Researcher: The target is an HTH cro/C1-type domain-containing protein from Nonomuraea: MLWEVISALSSLLVGKMAGQLGAWLRQELTRRGYDLAKGGQSQFAREADVHVSIINRVVNKGQGVEIDVLRRIGRALGFNVGEMLVLAGQVERDELPVRPPEELEEASHPEPAPDTNPYSDPYERQVWEMEGLSEFVRRSMIVAMQSAIRMEEEEDKRPNADVRQFRRPS

The starting nanobody, numbered sequentially along its chain, is: QVQLQESGGGLVQPGGSLRLSCAASGFTFSNYNMRWYRQAPGEEREFVAFIDNDGSYTNYADSVKGRFTISRDNGKNTLYLQMNSLKPEDTAVYFCVADYRYEPPSWGQGTQVTVSS

Folding the sequences together gives this model.
């Protein structure tokens, strides 16, 4: 079946990308003094907290690894996971760094609806936007809040009592 | 230039304790992962302990788990190894090792630990 051939080719391509990591890791471990012929892979596996069979498959068979394993290998060698992804050939260097999440959320944000709320105070604005209340009721509650705040300010010779709780439906 | 100097080694009886220090200078210590290795005469260097750059992750050789504790003080640029319940098999020269990314690992000169009756 053509689909089965395509699937096999995709697996081979993934294996070649992971083989890039294996070649790099072999060279890097050798540079750091691991004797790969005499237990150096087992020694590194213990240091990275990764099972030695995984290290063996990466180094000797070019097998890919899950991102958690890649992170552990990188941590033991002083590389973050982004750098390890580049070294493994899974991303290009110029695809990093990524934008912060808040910039990504803002970039996808639709244009805001027109602001029809007549108030600028944050609590007055909250009251105006309450569902289930007529505009008359909302205005009346805001006027009562404003009046109570003025009365509280005129009594503000005492450094205590915050009665704002009843003025703000939270 | 990375400079590492171990101290605190010495002669101790079995079951005793020692605390090794590794003073670091010439680099931003808080960026570097740190390790302790040891080497007995005629033996290959043996991994002892690992600590990452901010101290949030540690790992130990099975032979020292529960007896040794690696730690670091990034404010004092110093790496430590607390060694408890020492055994004659722990006799070795102990090295601190610093590494960071593509830089070759930097090794201290070592400090001798001897555990003997």
């Amino acid at each position: 079946m053509l689909w089965e051939v395509i699937s096999a080719l995709s697996s081979l391509l993934v294996g070649k990308m992971a083989g890039q990591l294996g070649a790099w890791l072999r060279q890097e471990l050798t540079r750091r003094g691991y004797d790969l012929a005499k237990g150096g892979q087992s020694q590194f596996a213990r240091e990275a907290d990764v099972h030695v069979s995984i290290i063996n498959r990466v180094v000797n068979k070019g097998q890919g690894v899950e991102i958690d394993v890649l992170r552990r290998i990188g941590r033991a060698l002083g590389f973050n996971v982004g750098e390890m992804l580049v070294l493994a050939g899974q991303v290009e260097r110029d695809e990093l760094p990524v934008r912060p999440p808040e910039e990504l959320e803002e970039a996808s944000h639709p244009e805001p609806a027109p602001d029809t709320n007549p108030y600028s105070d944050p609590y007055e604005r909250q009251v105006w936007e309450m569902e289930g209340l007529s505009e008359f009721v909302r205005r009346s509650m805001i006027v009562a809040m404003q009046s109570a705040i003025r009365m509280e300010e005129e009594e503000d010779k005492r450094p205590n009592a915050d009665v704002r709780q009843f003025r703000r439906p939270s | 230039q990375v400079q590492l100097q171990e101290s605190g080694g010495g002669l101790v009886q079995p079951g005793g304790s020692l605390r090794l220090s590794c003073a670091a200078s010439g680099f931003t210590f808080s960026n570097y992962n740190m390790r302790w290795y040891r080497q007995a005469p005629g033996e290959e260097r043996e991994f002892v302990a690992f600590i990452d750059n901010d101290g949030s992750y540690t790992n130990y050789a099975d032979s020292v788990k529960g007896r040794f504790t690696i730690s670091r003080d990034n404010g004092k640029n110093t790496l430590y190894l607390q060694m408890n319940s020492l055994k004659p098999e722990d006799t070795a020269v102990y090295f601190c090792v610093a590494d960071y990314r593509y830089e070759p690992p930097s090794w201290g000169q070592g400090t001798q630990v001897t555990v003997s009756s």

Modeller: Every structure and outcome here comes from prediction, with no measurement of binding behind it.

Researcher: The first trial is Y57L, in the binder's CDR2. Y57 rests against target R75.

Modeller: It scores below the starting design, which remains the baseline. The complex has no reliable predicted arrangement. A flat ring may support the arginine better than branched leucine can.

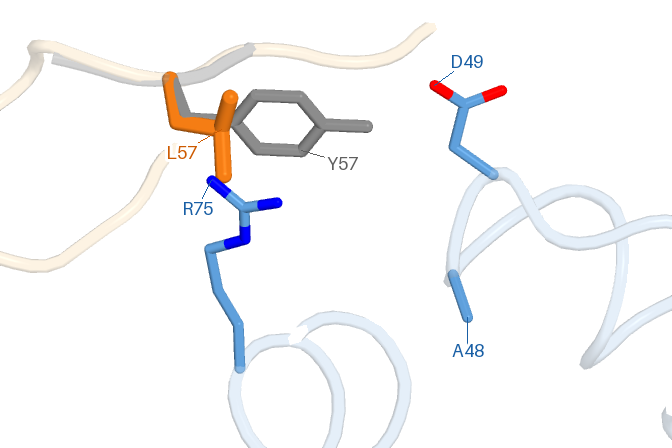
Y57L overlaid on the earlier pose near A48, D49 and R75, with the old side chain gray, the new one orange and target residues blue. The close-ups each come from a single predicted structure, whose polar contacts are dashed; a bond that most other predictions lack is treated as absent in the text.

Researcher: What about D99A? This CDR3 aspartate forms a salt bridge with target R32.

Modeller: That scores below the baseline, with the binder's placement uncertain. Alanine cannot pair with the arginine's charge, which probably explains the drop.

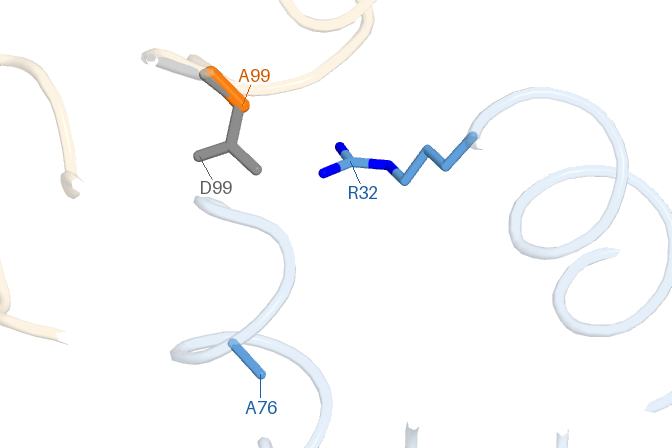
D99A overlaid on the earlier pose, with target R32 and A76.

Researcher: In CDR1, R35 forms a salt bridge with target E47 and hydrogen-bonds to the target's A76 backbone, but lies near the like-charged target R32. How does R35Y fare?

Modeller: Below the baseline, and no dependable pose emerges. Tyrosine removes the repulsion, but giving up the salt bridge and adding a rigid ring may cost more.

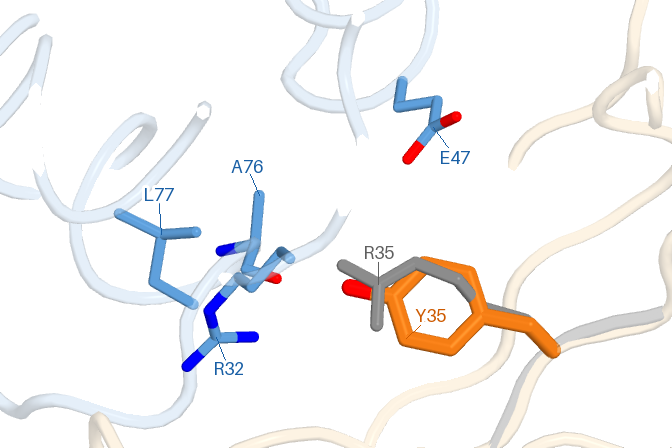
R35Y overlaid on the earlier pose, among target R32, E47, A76 and L77.

Researcher: And Y102V? Y102, in CDR3, lies against target F79.

Modeller: The variant scores below the baseline, with no clear docking position. Valine is hydrophobic but perhaps too short to replace the ring against F79.

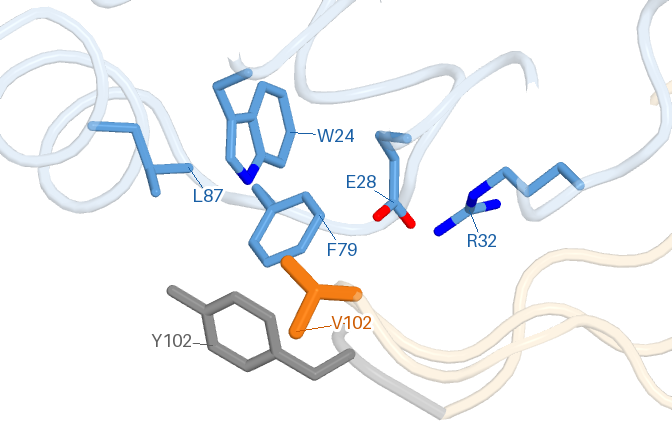
Y102V overlaid on the earlier pose, near target W24, E28 and F79.

Researcher: E103T changes a CDR3 residue with no consistent target contact.

Modeller: It scores above the baseline and is carried forward. Threonine makes no lasting contact either, so the contacts don't explain the gain.

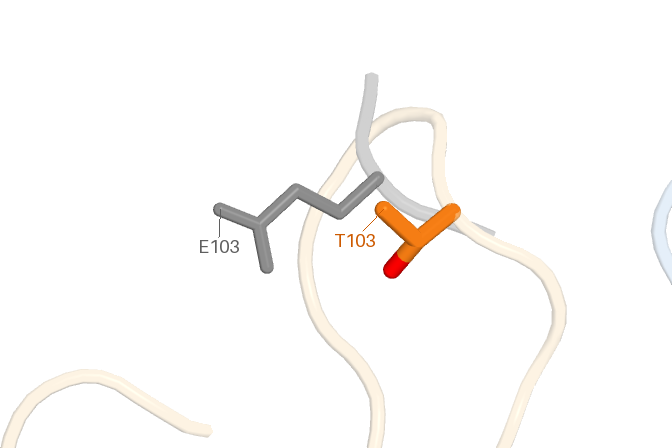
E103T, with no target residue close enough to draw.

Researcher: D52, in CDR2, also has no regular partner on the target. What does D52P do?

Modeller: It scores far below the baseline, now the E103T design, and the pose becomes uncertain. Proline restricts the backbone and has no amide hydrogen, so it may distort CDR2.

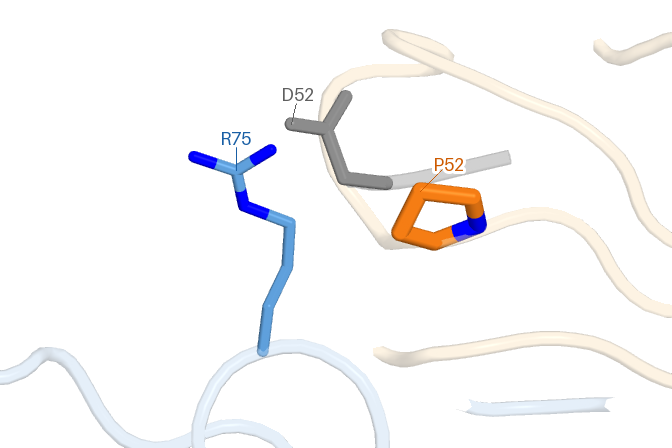
D52P beside target R75.

Researcher: Next is R35K, replacing the arginine that pairs with target E47, bonds to the A76 backbone and sits near R32.

Modeller: This scores far above the baseline and takes its place. K35 keeps the E47 salt bridge and trades the A76 bond for one to target Y34, and the close approach to R32 disappears. In CDR3, Y100 takes over from R101 in bonding to target R32 through its backbone, while Y102 gains side-chain contact and a backbone hydrogen bond with target E28. Lysine's smaller tip likely supplies the charge that tyrosine lacks, with less repulsion than arginine.

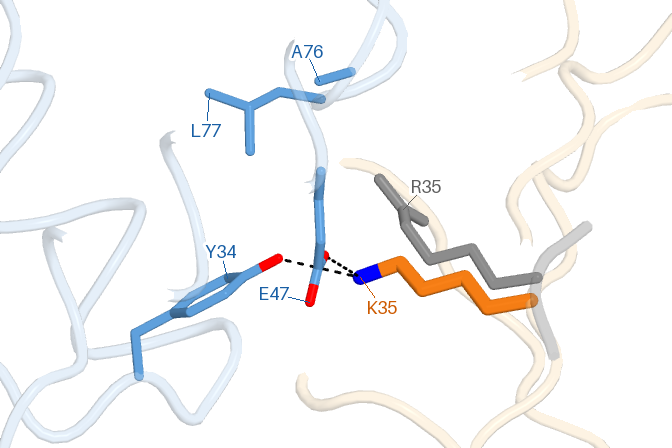
R35K with target Y34, E47, A76 and L77.

Researcher: Binder Y102 now touches target E28, R31 and F79, and its backbone bonds to E28. What happens with Y102W?

Modeller: It scores far below the new baseline. Tryptophan retains only F79. Binder Y100 loses its bond to target R32, while binder R101 gains backbone bonds to target R32 and L77. The larger ring seems to push the loop into a less favorable position.

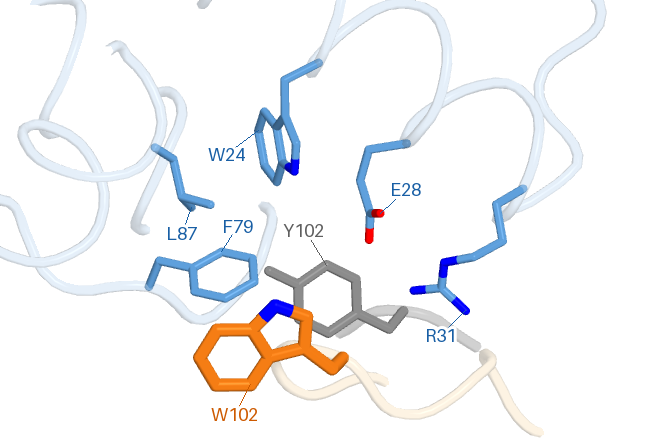
Y102W near target W24, E28, R31 and F79.

Researcher: N59, in CDR2, hydrogen-bonds to the backbone of target R46 and E47. How about N59Y?

Modeller: Far below the baseline, without a trustworthy pose. Tyrosine is probably too long to reproduce the small amide's bonds.

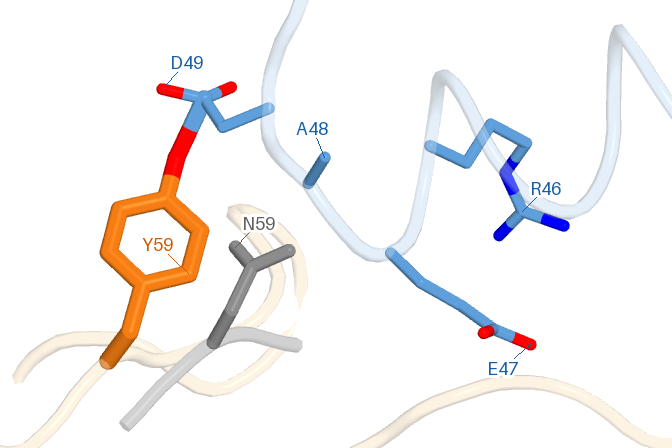
N59Y beside target R46, E47, A48 and D49.

Researcher: D99N puts an amide in place of the acid that pairs with target R32.

Modeller: The change scores far below the baseline and leaves the docking unresolved. Asparagine has nearly the same shape as aspartate, which points to the charge as what matters.

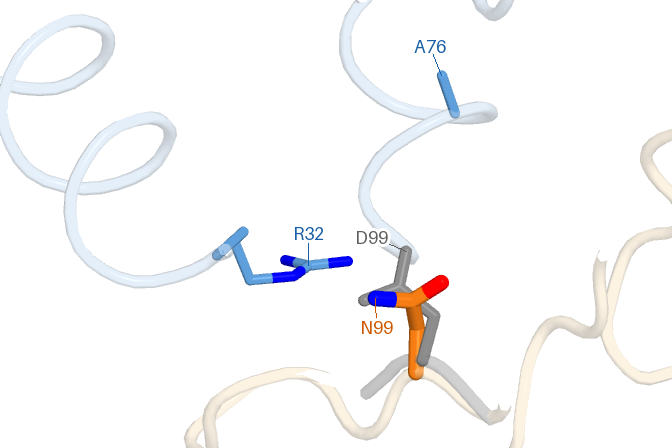
D99N overlaid on the earlier pose, with target R32 and A76.

Researcher: What about R101Y? This CDR3 arginine bonds to the target's G78 backbone, leans on F79 and forms a salt bridge with E83.

Modeller: It lands far below the baseline, and the prediction settles on no pose. Tyrosine could plausibly lie against F79, but cannot offer E83 a positive charge.

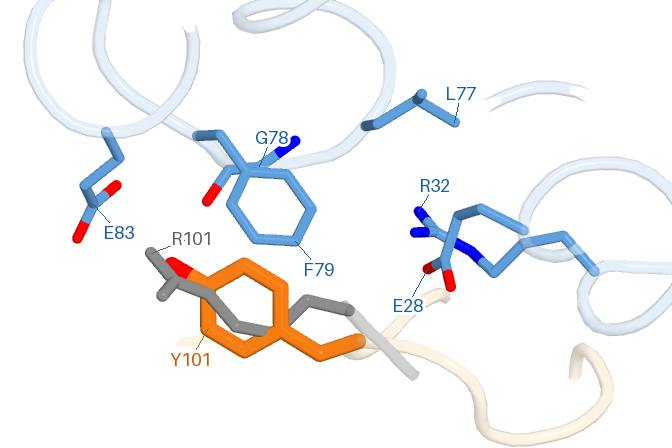
R101Y overlaid on the earlier pose, near target G78, F79 and E83.

Researcher: Y102G removes the ring that touches target E28, R31 and F79.

Modeller: That scores far below the baseline. The backbone bond to E28 survives, but the side-chain contacts go, as does binder Y100's bond to target R32. With valine and tryptophan also scoring lower, tyrosine's size and shape appear to suit this site.

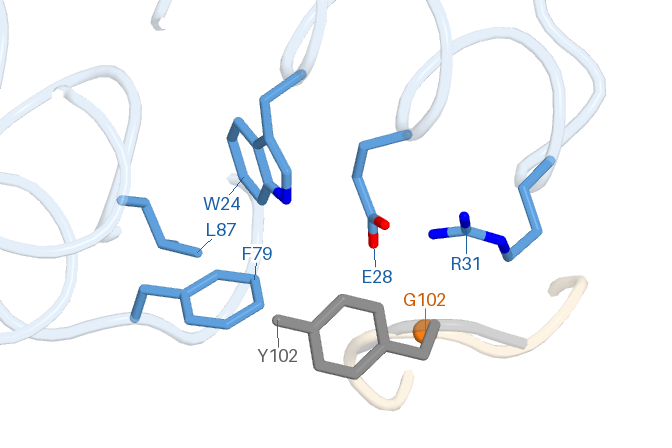
Y102G near target W24, E28, R31 and F79.

Researcher: And D99S, with a hydroxyl replacing the salt-bridge partner of target R32?

Modeller: Serine scores far below the baseline, with no firm placement. All the neutral replacements tried here lose ground, so hydrogen bonding alone seems a poor substitute for the charge.

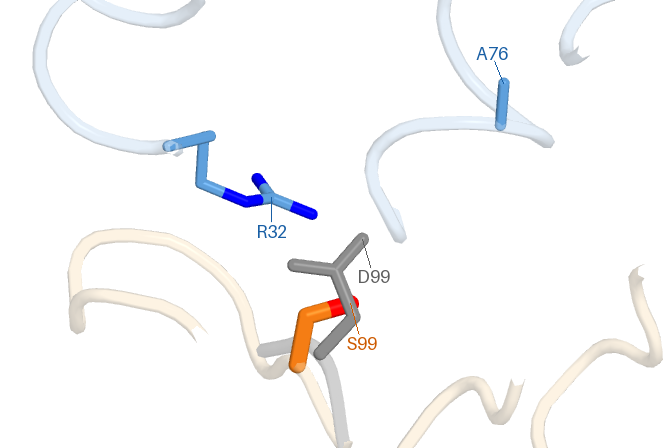
D99S overlaid on the earlier pose, with target R32 and A76.

Researcher: Y100, in CDR3, bonds to target R32 through its backbone. What does Y100K do?

Modeller: It scores about level with the baseline and is not carried forward. K100 makes the same bond, though binder R101 loses its bond to target G78. A backbone contact plausibly depends little on the side chain.

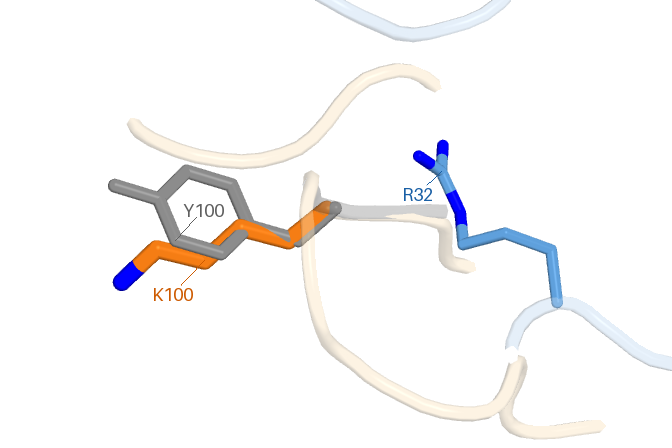
Y100K beside target R32.

Researcher: F50L is in CDR2, where the phenylalanine sits against target A76.

Modeller: It scores above the baseline and is kept. Leucine still touches A76, and binder Y102 gains contact with target W24. The smaller hydrophobic side chain may let the binder seat a little differently.

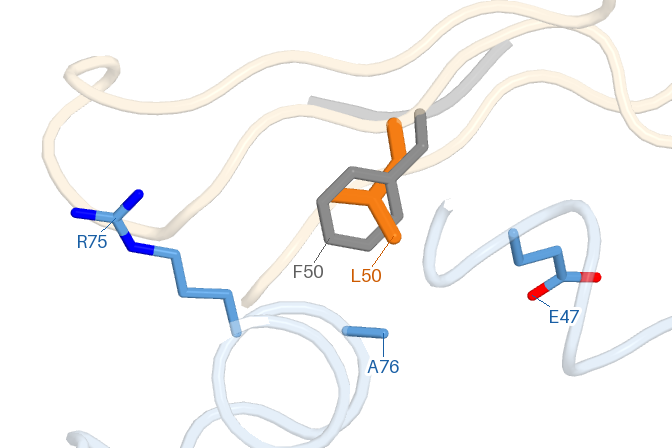
F50L with target E47, R75 and A76.

Researcher: N59G removes the amide that bonds to the backbone of target R46 and E47.

Modeller: Against the baseline that now includes F50L, it scores far below. Glycine makes no stable contact, and the losses spread: binder K35 parts from target Y34, binder Y37 from target Q43, and binder L50 from target A76. Together with N59Y, this suggests that asparagine's precisely placed bonds steady this side of the interface.

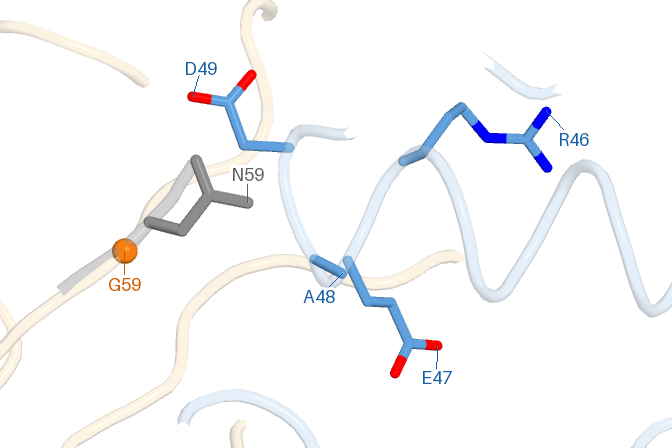
N59G beside target R46, E47, A48 and D49.

Researcher: Which design comes out best overall?

Modeller: The one carrying R35K, F50L and E103T. It scores far above the start, and its interface is predicted with confidence. Its sequence is: QVQLQESGGGLVQPGGSLRLSCAASGFTFSNYNMKWYRQAPGEEREFVALIDNDGSYTNYADSVKGRFTISRDNGKNTLYLQMNSLKPEDTAVYFCVADYRYTPPSWGQGTQVTVSS

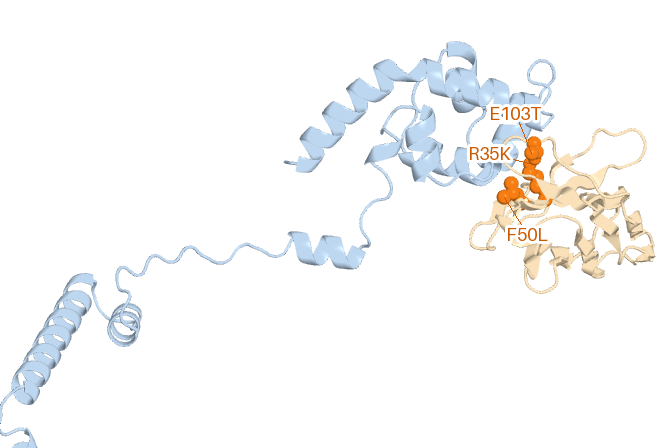
The final complex, with the target pale blue, the binder pale orange and the changed side chains as orange spheres.

Researcher: What does this target want from a binder?

Modeller: The predictions favor matched charges: an acid at binder 99 for target R32, arginine at 101 for target E83, and lysine at 35 to reach target E47 without crowding R32. They favor asparagine at binder 59 for the target's R46 and E47 backbone, tyrosine at 102 against target W24, E28, R31 and F79, tyrosine at 57 against target R75, and leucine over phenylalanine at 50 against target A76.

Binder N33, Y37, F47 and P105 also touch the target, but no trial tests them. Position 100 contributes through its backbone and tolerates lysine, and threonine is preferred to glutamate at 103 for reasons the contacts leave open.

The predictions argue against neutralizing any of those salt bridges, making the side chain at 59 or 102 much larger or smaller, and putting proline at 52, even though that position has no consistent contact with the target.